# Fitting a nanobody to a Streptomyces carbohydrate-binding module

A tryptophan sits in a surface loop of the target, offering its broad, flat ring to an isoleucine and a phenylalanine of the starting nanobody. The site also includes a second tryptophan and several polar and charged side chains. The target is a Streptomyces protein containing a family 20 carbohydrate-binding module, and the sequence here may cover just one domain.

Target sequence: MAESSVVATFNVTAYTRWGQQVHVTGDRPELGSWNPDKAVPLSSAAYPTWSATVVLPANTPVEYKYVIKGDNAPVVWESGLNRSTVTPPTGTYITHENFRD

Starting nanobody: QVQLVESGGGLVQAGGSLRLSCAASGIIVRLNIMAWYRQDPGKQRALVARIYPGGDTKYDDSVKGRFTISRDNAKNTVHLQMNSLKPEDTAVYYCNAFSPRNSLEYWGQGTQVTVSS

Computed backbone of the complex, before any changes:
């Protein structure tokens, strides 16, 4: 049976220095399979809210975490447990979160 | 309890090879970011090689083409194959694990590698 997909919008509030960019990574290939080099970059167009849209499979458990990347700096992983969700059967999935220092 | 136990270090002549092993318990190697770091006397630990849960690898430029990180998920071990060893590869090598699930980092006790000219 063909599975539909959903549009996931990741919104996170994060305060960064110039040259830093927020990304999201997670256990899905679409999120880079926990490799920060393959993480999805978020746009700072509405700073301090960082946002990106990712197409994910529907009805699917997803774990994810935000990271901050900068030039020649170690990746900064947000603290705490992985964020987790099960994507809805249809439509959209939207987050409104704060980066955990 | 998470435990990482390194083995395979020792003394080797320049141009030789060594294979380091890291036996993990309390974590699943396939689900964690696994790495080898090395530490020269008086310096901070530096990344040598990393393998991500999805299988991607990353190497320090000084070891590319000479070192290979791999894992055996069935035995829950991580390896570092070190070829064409140079005296500057002399260091204590540490197995490292980072769990994205809780942002916790784990270290082994280290194994000495000494490369003589």
């Amino acid at each position: 049976m063909a599975e539909s997909s959903v549009v996931a919008t990741f919104n996170v509030t994060a305060y960064t220095r110039w040259g830093q960019q927020v990304h999201v990574t997670g256990d899905r290939p679409e999120l880079g399979s926990w490799n920060p080099d393959k993480a999805v970059p978020l746009s700072s167009a509405a700073y301090p809210t960082w946002s990106a849209t990712v197409v994910l499979p529907a009805n699917t458990p997803v774990e994810y975490k935000y990271v901050i990347k900068g030039d020649n700096a170690p990746v900064v992983w947000e603290s705490g447990l992985n964020r987790s969700t099960v994507t809805p059967p249809t439509g959209t999935y939207i987050t409104h979160e704060n980066f955990r220092d | 309890q998470v435990q990482l136990v390194e083995s395979g270090g020792g003394l080797v002549q320049a141009g030789g090879s060594l294979r380091l092993s890291c036996a993990a318990s309390g974590i699943i190697v396939r689900l964690n970011i696994m790495a080898w770091y090395r530490q020269d006397p008086g310096k901070q630990r530096a990344l040598v090689a990393r393998i991500y849960p999805g299988g991607d690898t990353k190497y320090d430029d000084s070891v590319k083409g000479r070192f290979t990180i791999s894992r055996d998920n069935a035995k829950n071990t991580v390896h570092l194959q070190m070829n064409s060893l140079k005296p500057e590869d002399t260091a204590v090598y540490y197995c490292n694990a980072f769990s994205p699930r809780n942002s916790l980092e784990y270290w082994g006790q280290g194994t000495q590698v000494t490369v003589s000219s």

All structures and binding outcomes here come from computation, not measurement. Each step mutates the running best, which is initially the starting nanobody. Mutations are always in the binder, whose binding loops are CDR1, CDR2 and CDR3.

## Step 1: Y52L+D56S

In CDR2, Y52 rests against target N35 and P36, while D56 hydrogen-bonds to target N35 and forms a salt bridge with target K38. The mutant is predicted to bind far worse and is discarded. It has no reliable modelled position, but losing both an aromatic ring and a charge pair is a plausible cause.

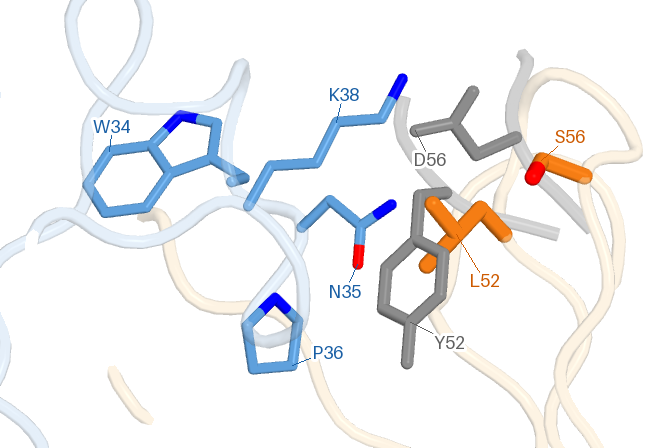
Y52L+D56S near target W34, N35, P36 and K38, with old side chains in gray, new ones in orange and target residues in blue. Here and below, any dashes link polar atoms that lie close in one sampled model; some don't hold up in repeat predictions, and the text doesn't count them.

## Step 2: D56W+R101Q

D56 pairs with target K38, and R101 in CDR3 has a salt bridge to target E63 and a backbone hydrogen bond to target N82. Predicted affinity decreases, so the starting design stays. The new geometry is uncertain, though neither neutral replacement could preserve a salt bridge, which may explain the loss.

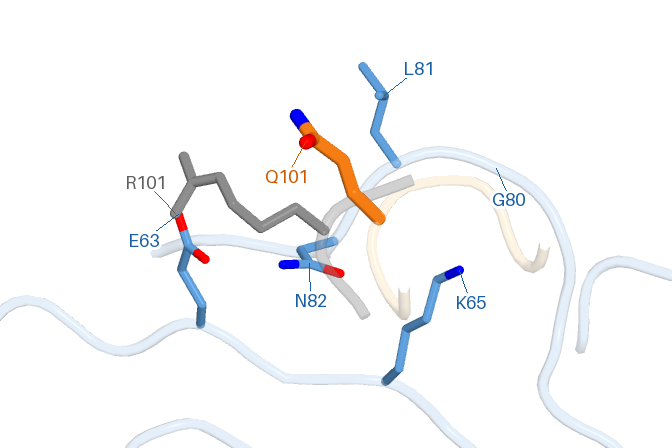
R101Q beside target E63, K65, G80, L81 and N82.

## Step 3: R101H+N102Y

R101 reaches target E63 and N82, while its neighbor N102 only grazes target K65, G80 and L81. Predicted affinity rises sharply, and this becomes the running best.

H101 gives up the salt bridge but lies against target L81 and N82. It hydrogen-bonds to both the side chain and backbone of N82, and its own backbone bonds to target K65. Y102 also settles on target L81. The rings probably fit this loop more closely, though their separate contributions are unknown.

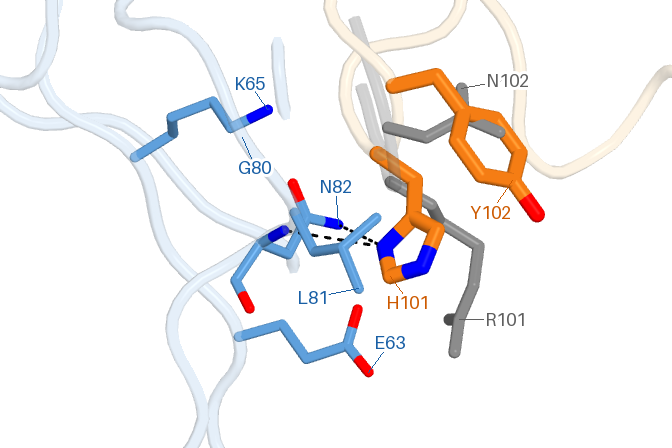
R101H+N102Y with target E63, K65, G80, L81 and N82.

## Step 4: N32S

N32, in CDR1, has no lasting contact with the target. The serine variant is superior by the score and is carried forward. S32 makes no steady contact either, so the interface does not explain the gain.

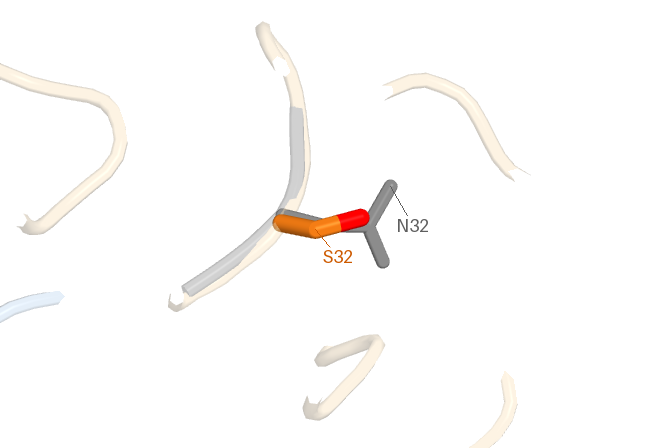
N32S, with no target residue near enough to draw.

## Step 5: G54P+S103E

G54 in CDR2 brushes target S33, and S103 in CDR3 hydrogen-bonds to target K65 and the backbone of target E78. The pair is predicted to be highly damaging and is dropped. No dependable complex emerges. Proline may strain the CDR2 backbone, and glutamate may be too long to reproduce serine's bonds.

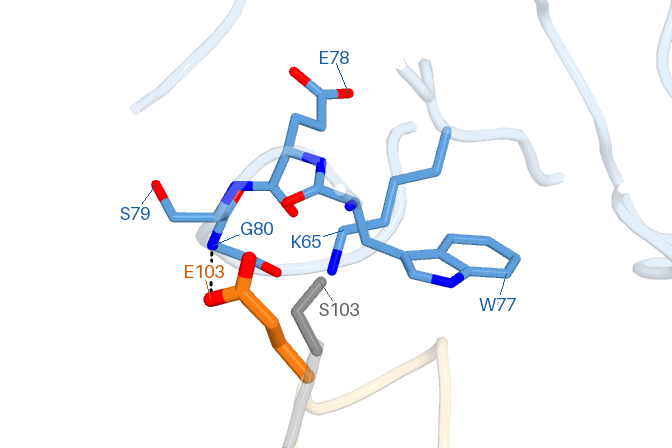
S103E among target K65, W77, E78, S79 and G80.

## Step 6: P53S+H101T

P53 in CDR2 leans on target W34, while H101 engages target K65, L81 and N82. Predicted affinity falls steeply, leaving the running best unchanged. The mutant cannot be placed with confidence. Both mutations trade a ring for a small hydroxyl-bearing side chain, which likely removes packing surface from two loops at once.

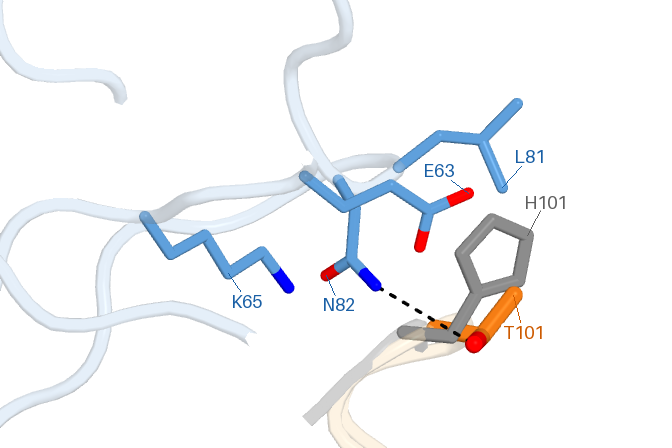
H101T near target E63, K65, L81 and N82.

## Step 7: D56F+P100I

D56 bonds to target N35 and K38. P100 in CDR3 touches target W34 and W77, and its backbone hydrogen-bonds to target K65. This variant is predicted to bind worse and is set aside.

I100 keeps the proline's contacts. F56 still lies against target N35 and K38, but without the hydrogen bond or salt bridge, making it the likelier source of the loss.

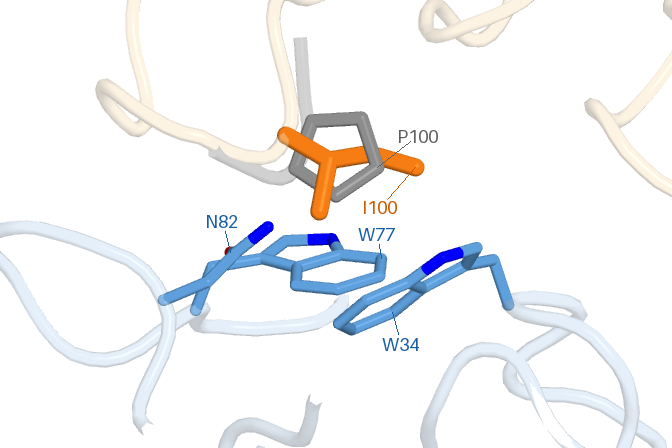
P100I with target W34, W77 and N82.

## Step 8: P100I+L104R

P100 sits against both target tryptophans, whereas L104, further along CDR3, has no stable target contact. Predicted affinity increases, and both mutations join the running best.

I100 retains the tryptophan contacts and the backbone bond to target K65, and R104 finds no steady partner. Isoleucine may cover the rings better, or arginine may suit a position away from the interface. The contacts cannot settle which matters.

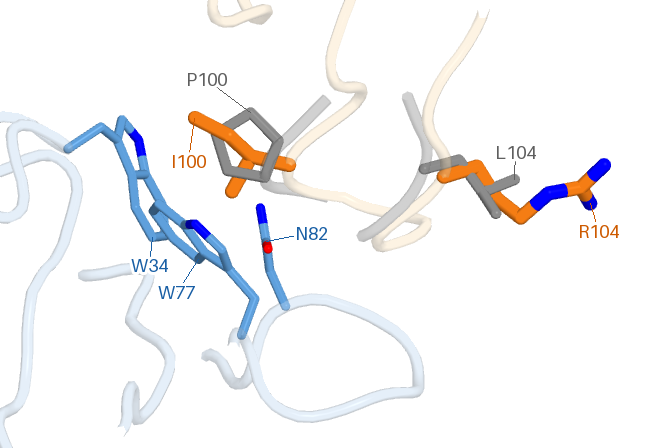
P100I+L104R, shown with target W34, W77 and N82.

## Step 9: G54V+Y102R

G54 lies at the edge of contact with target S33, and Y102 rests on target L81. The result is inferior by the score and is not kept.

V54 now presses against target S33, but R102 only skims target K65 and G80. The unmutated H101 also loses its bonds to the backbone of target N82. Tyrosine's packing may therefore help hold its neighbor in place, although V54 could share the blame.

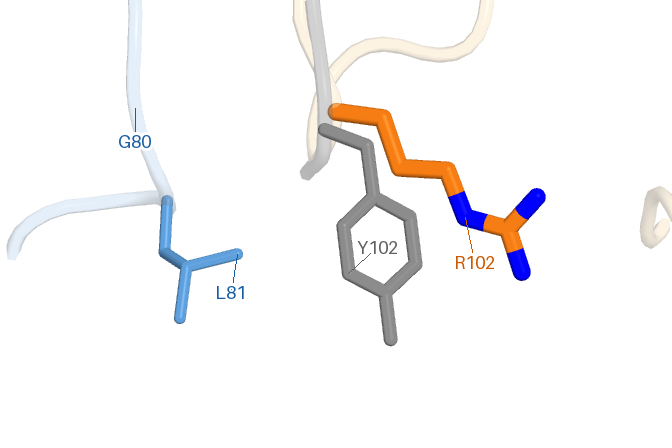
Y102R beside target G80 and L81.

## Step 10: I100P+H101R

These mutations restore two starting residues. I100 contacts target W34, W77 and K65, and H101 contacts target K65, L81 and N82. Predicted affinity decreases greatly, so the running best stands.

P100 keeps the same partners, but R101 makes only glancing contacts and does not recover its salt bridge to target E63. Losing histidine's packing and hydrogen bonds is the most apparent explanation.

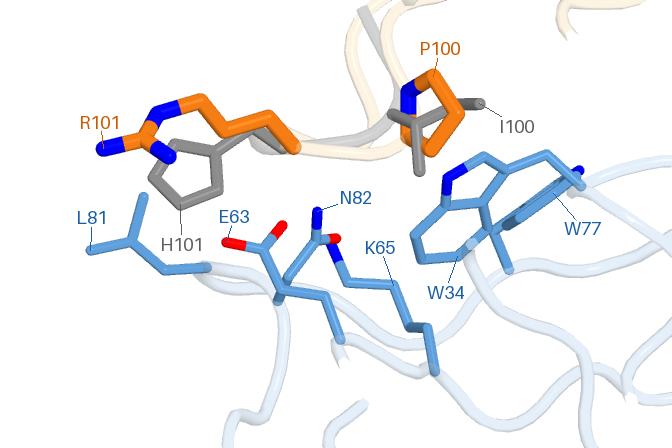
I100P+H101R among target W34, E63, K65, W77, L81 and N82.

## Step 11: F98P+S103G

F98 in CDR3 lies against target W77, and S103 bonds to target K65 and E78. The variant is predicted to bind much worse and is rejected. Its placement is unreliable, but proline removes an aromatic partner for the tryptophan and glycine removes a bonding hydroxyl. Either could also alter the loop's shape.

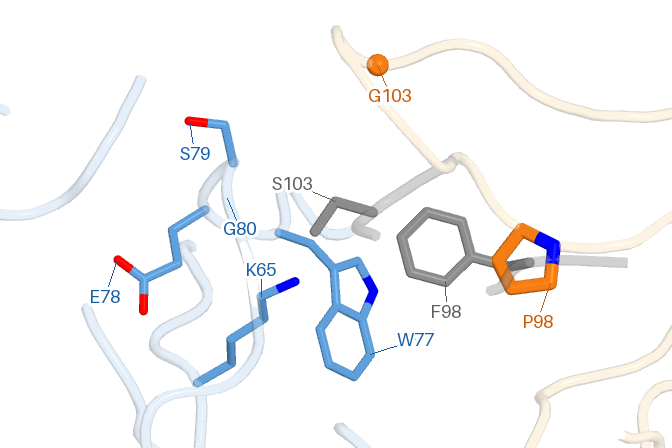
F98P+S103G laid onto the earlier design's pose, with target K65, W77, E78, S79 and G80.

## Step 12: Y52V+P53F

Y52 and P53 together cover target W34, N35 and P36. The mutant is far inferior by the score and goes no further. With no trustworthy bound structure, the reason is a guess: valine may be too short to replace tyrosine, while phenylalanine may crowd target W34 or lack the rigidity proline gives the loop.

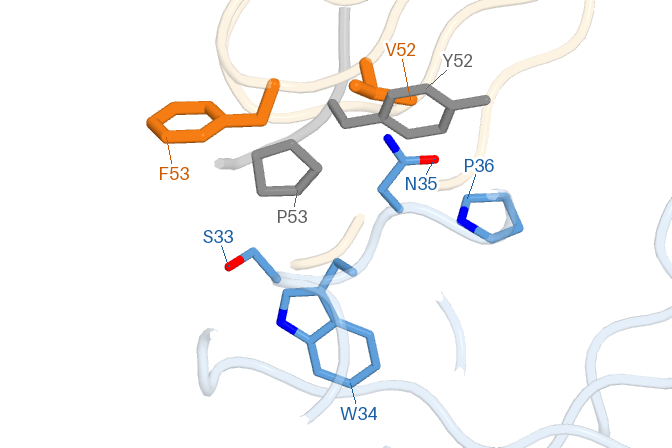
Y52V+P53F near target S33, W34, N35 and P36.

## Step 13: I100H

I100 presents a branched, nonpolar side chain to target W34 and W77. With histidine there, predicted affinity falls, and isoleucine stays.

H100 retains both tryptophan contacts and the backbone bond to target K65, and even adds a hydrogen bond to target N82. This spot seems to prefer nonpolar surface, perhaps because the extra bond does not repay the cost of stripping water from histidine.

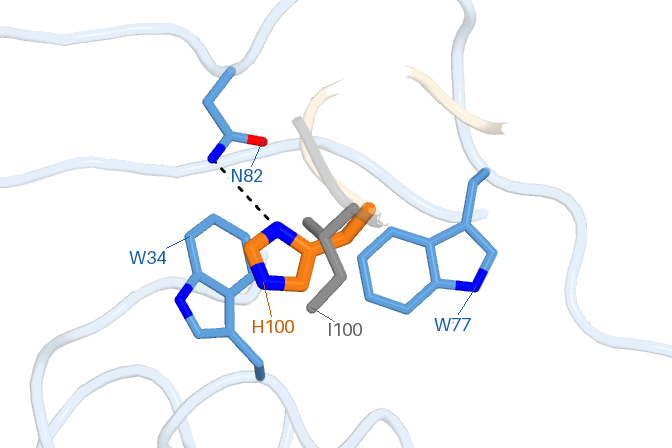
I100H with target W34, W77 and N82.

## Step 14: F98L+Y102I

The aromatic rings of F98 and Y102 meet target W77 and L81, respectively. Swapping both for aliphatic side chains is predicted to be severely damaging, and neither change is kept.

L98 still reaches target W77, but I102 has only faint contact with target K65, G80 and L81. Hydrophobic character alone appears insufficient, and the reach and flatness of the rings may matter.

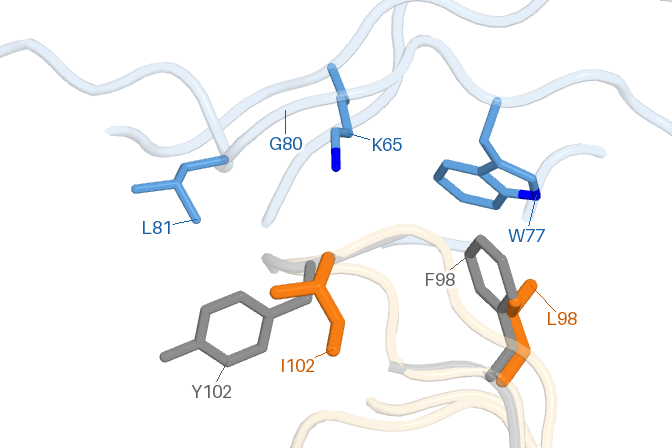
F98L+Y102I beside target K65, W77, G80 and L81.

## Step 15: Y52E+S103N

Y52 covers target N35 and P36, while S103 links target K65 to the backbone of target E78. Predicted affinity falls a long way, and the running best holds. No convincing bound arrangement is found. Glutamate is probably a poor partner for proline's nonpolar ring, and asparagine, though polar, may not fit where serine does.

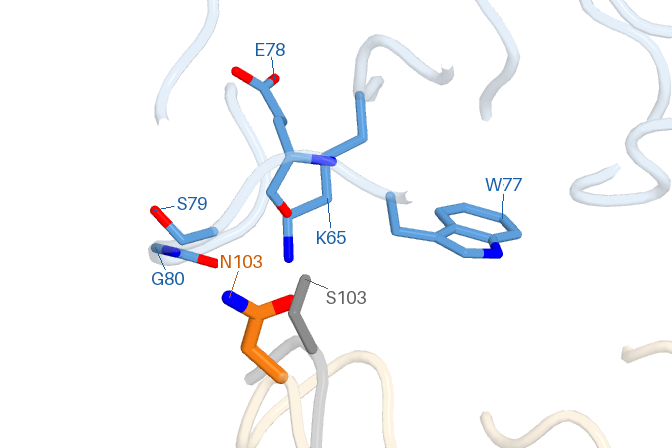
S103N laid onto the earlier design's pose, with target K65, W77, E78, S79 and G80.

## Step 16: F98L

F98, which sits against target W77, now changes alone. The leucine variant is predicted to bind worse and is not adopted.

L98 maintains that contact and S103 gains a bond to the backbone of target G80, but H101 loses its backbone bonds to target K65 and the backbone of target N82. Phenylalanine may thus help position the rest of CDR3. The larger loss in step 14 suggests that Y102I adds a cost of its own there.

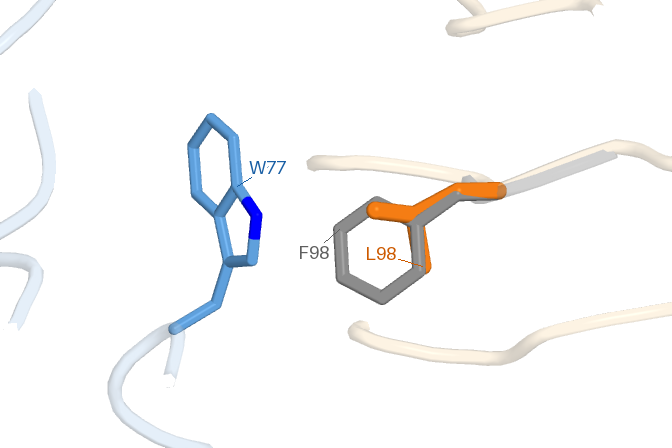
F98L beside target W77.

## What this target wants from a binder

The best design overall comes from step 8 and carries N32S+P100I+R101H+N102Y+L104R. It is predicted to bind far better than the start, and its interface is modelled with confidence.

Final nanobody: QVQLVESGGGLVQAGGSLRLSCAASGIIVRLSIMAWYRQDPGKQRALVARIYPGGDTKYDDSVKGRFTISRDNAKNTVHLQMNSLKPEDTAVYYCNAFSIHYSREYWGQGTQVTVSS

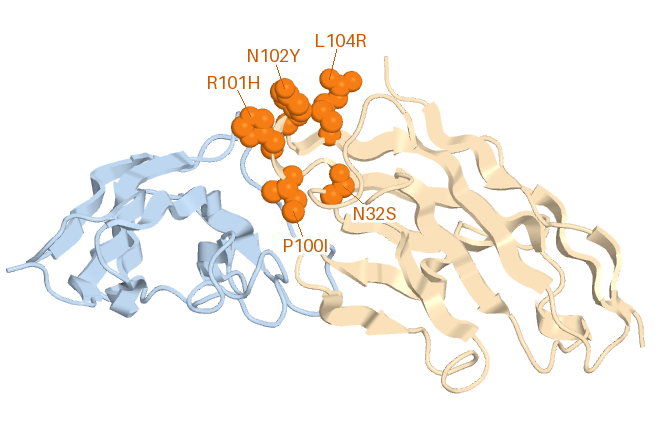
The whole final complex, with the target in pale blue, the binder in pale orange and side chains that differ from the start as orange spheres.

The predictions favor nonpolar cover for the target's two tryptophans. Binder I33 and F98 meet W77, binder P53 meets W34, and binder I100 touches both. Single mutations support phenylalanine over leucine at 98 and isoleucine over histidine at 100.

Further along CDR3, they favor histidine at 101 for packing and hydrogen bonding at target N82, tyrosine at 102 against target L81, and a small hydroxyl at 103 for target K65 and E78. In CDR2, the preferred design has an aromatic Y52 over target N35 and P36, and an acidic D56 facing target K38. Binder K58 pairs with target D37, though like I33 it is never varied. Binder S32 and R104 are retained without an evident interface role.

The changes to avoid, by these predictions, are removing the rings at 52, 98, 101 or 102, neutralizing 56, putting a polar ring at 100, and replacing P53 or S103. Most of that evidence comes from paired mutations, so it is firmer as an overall pattern than as a rule for any one position.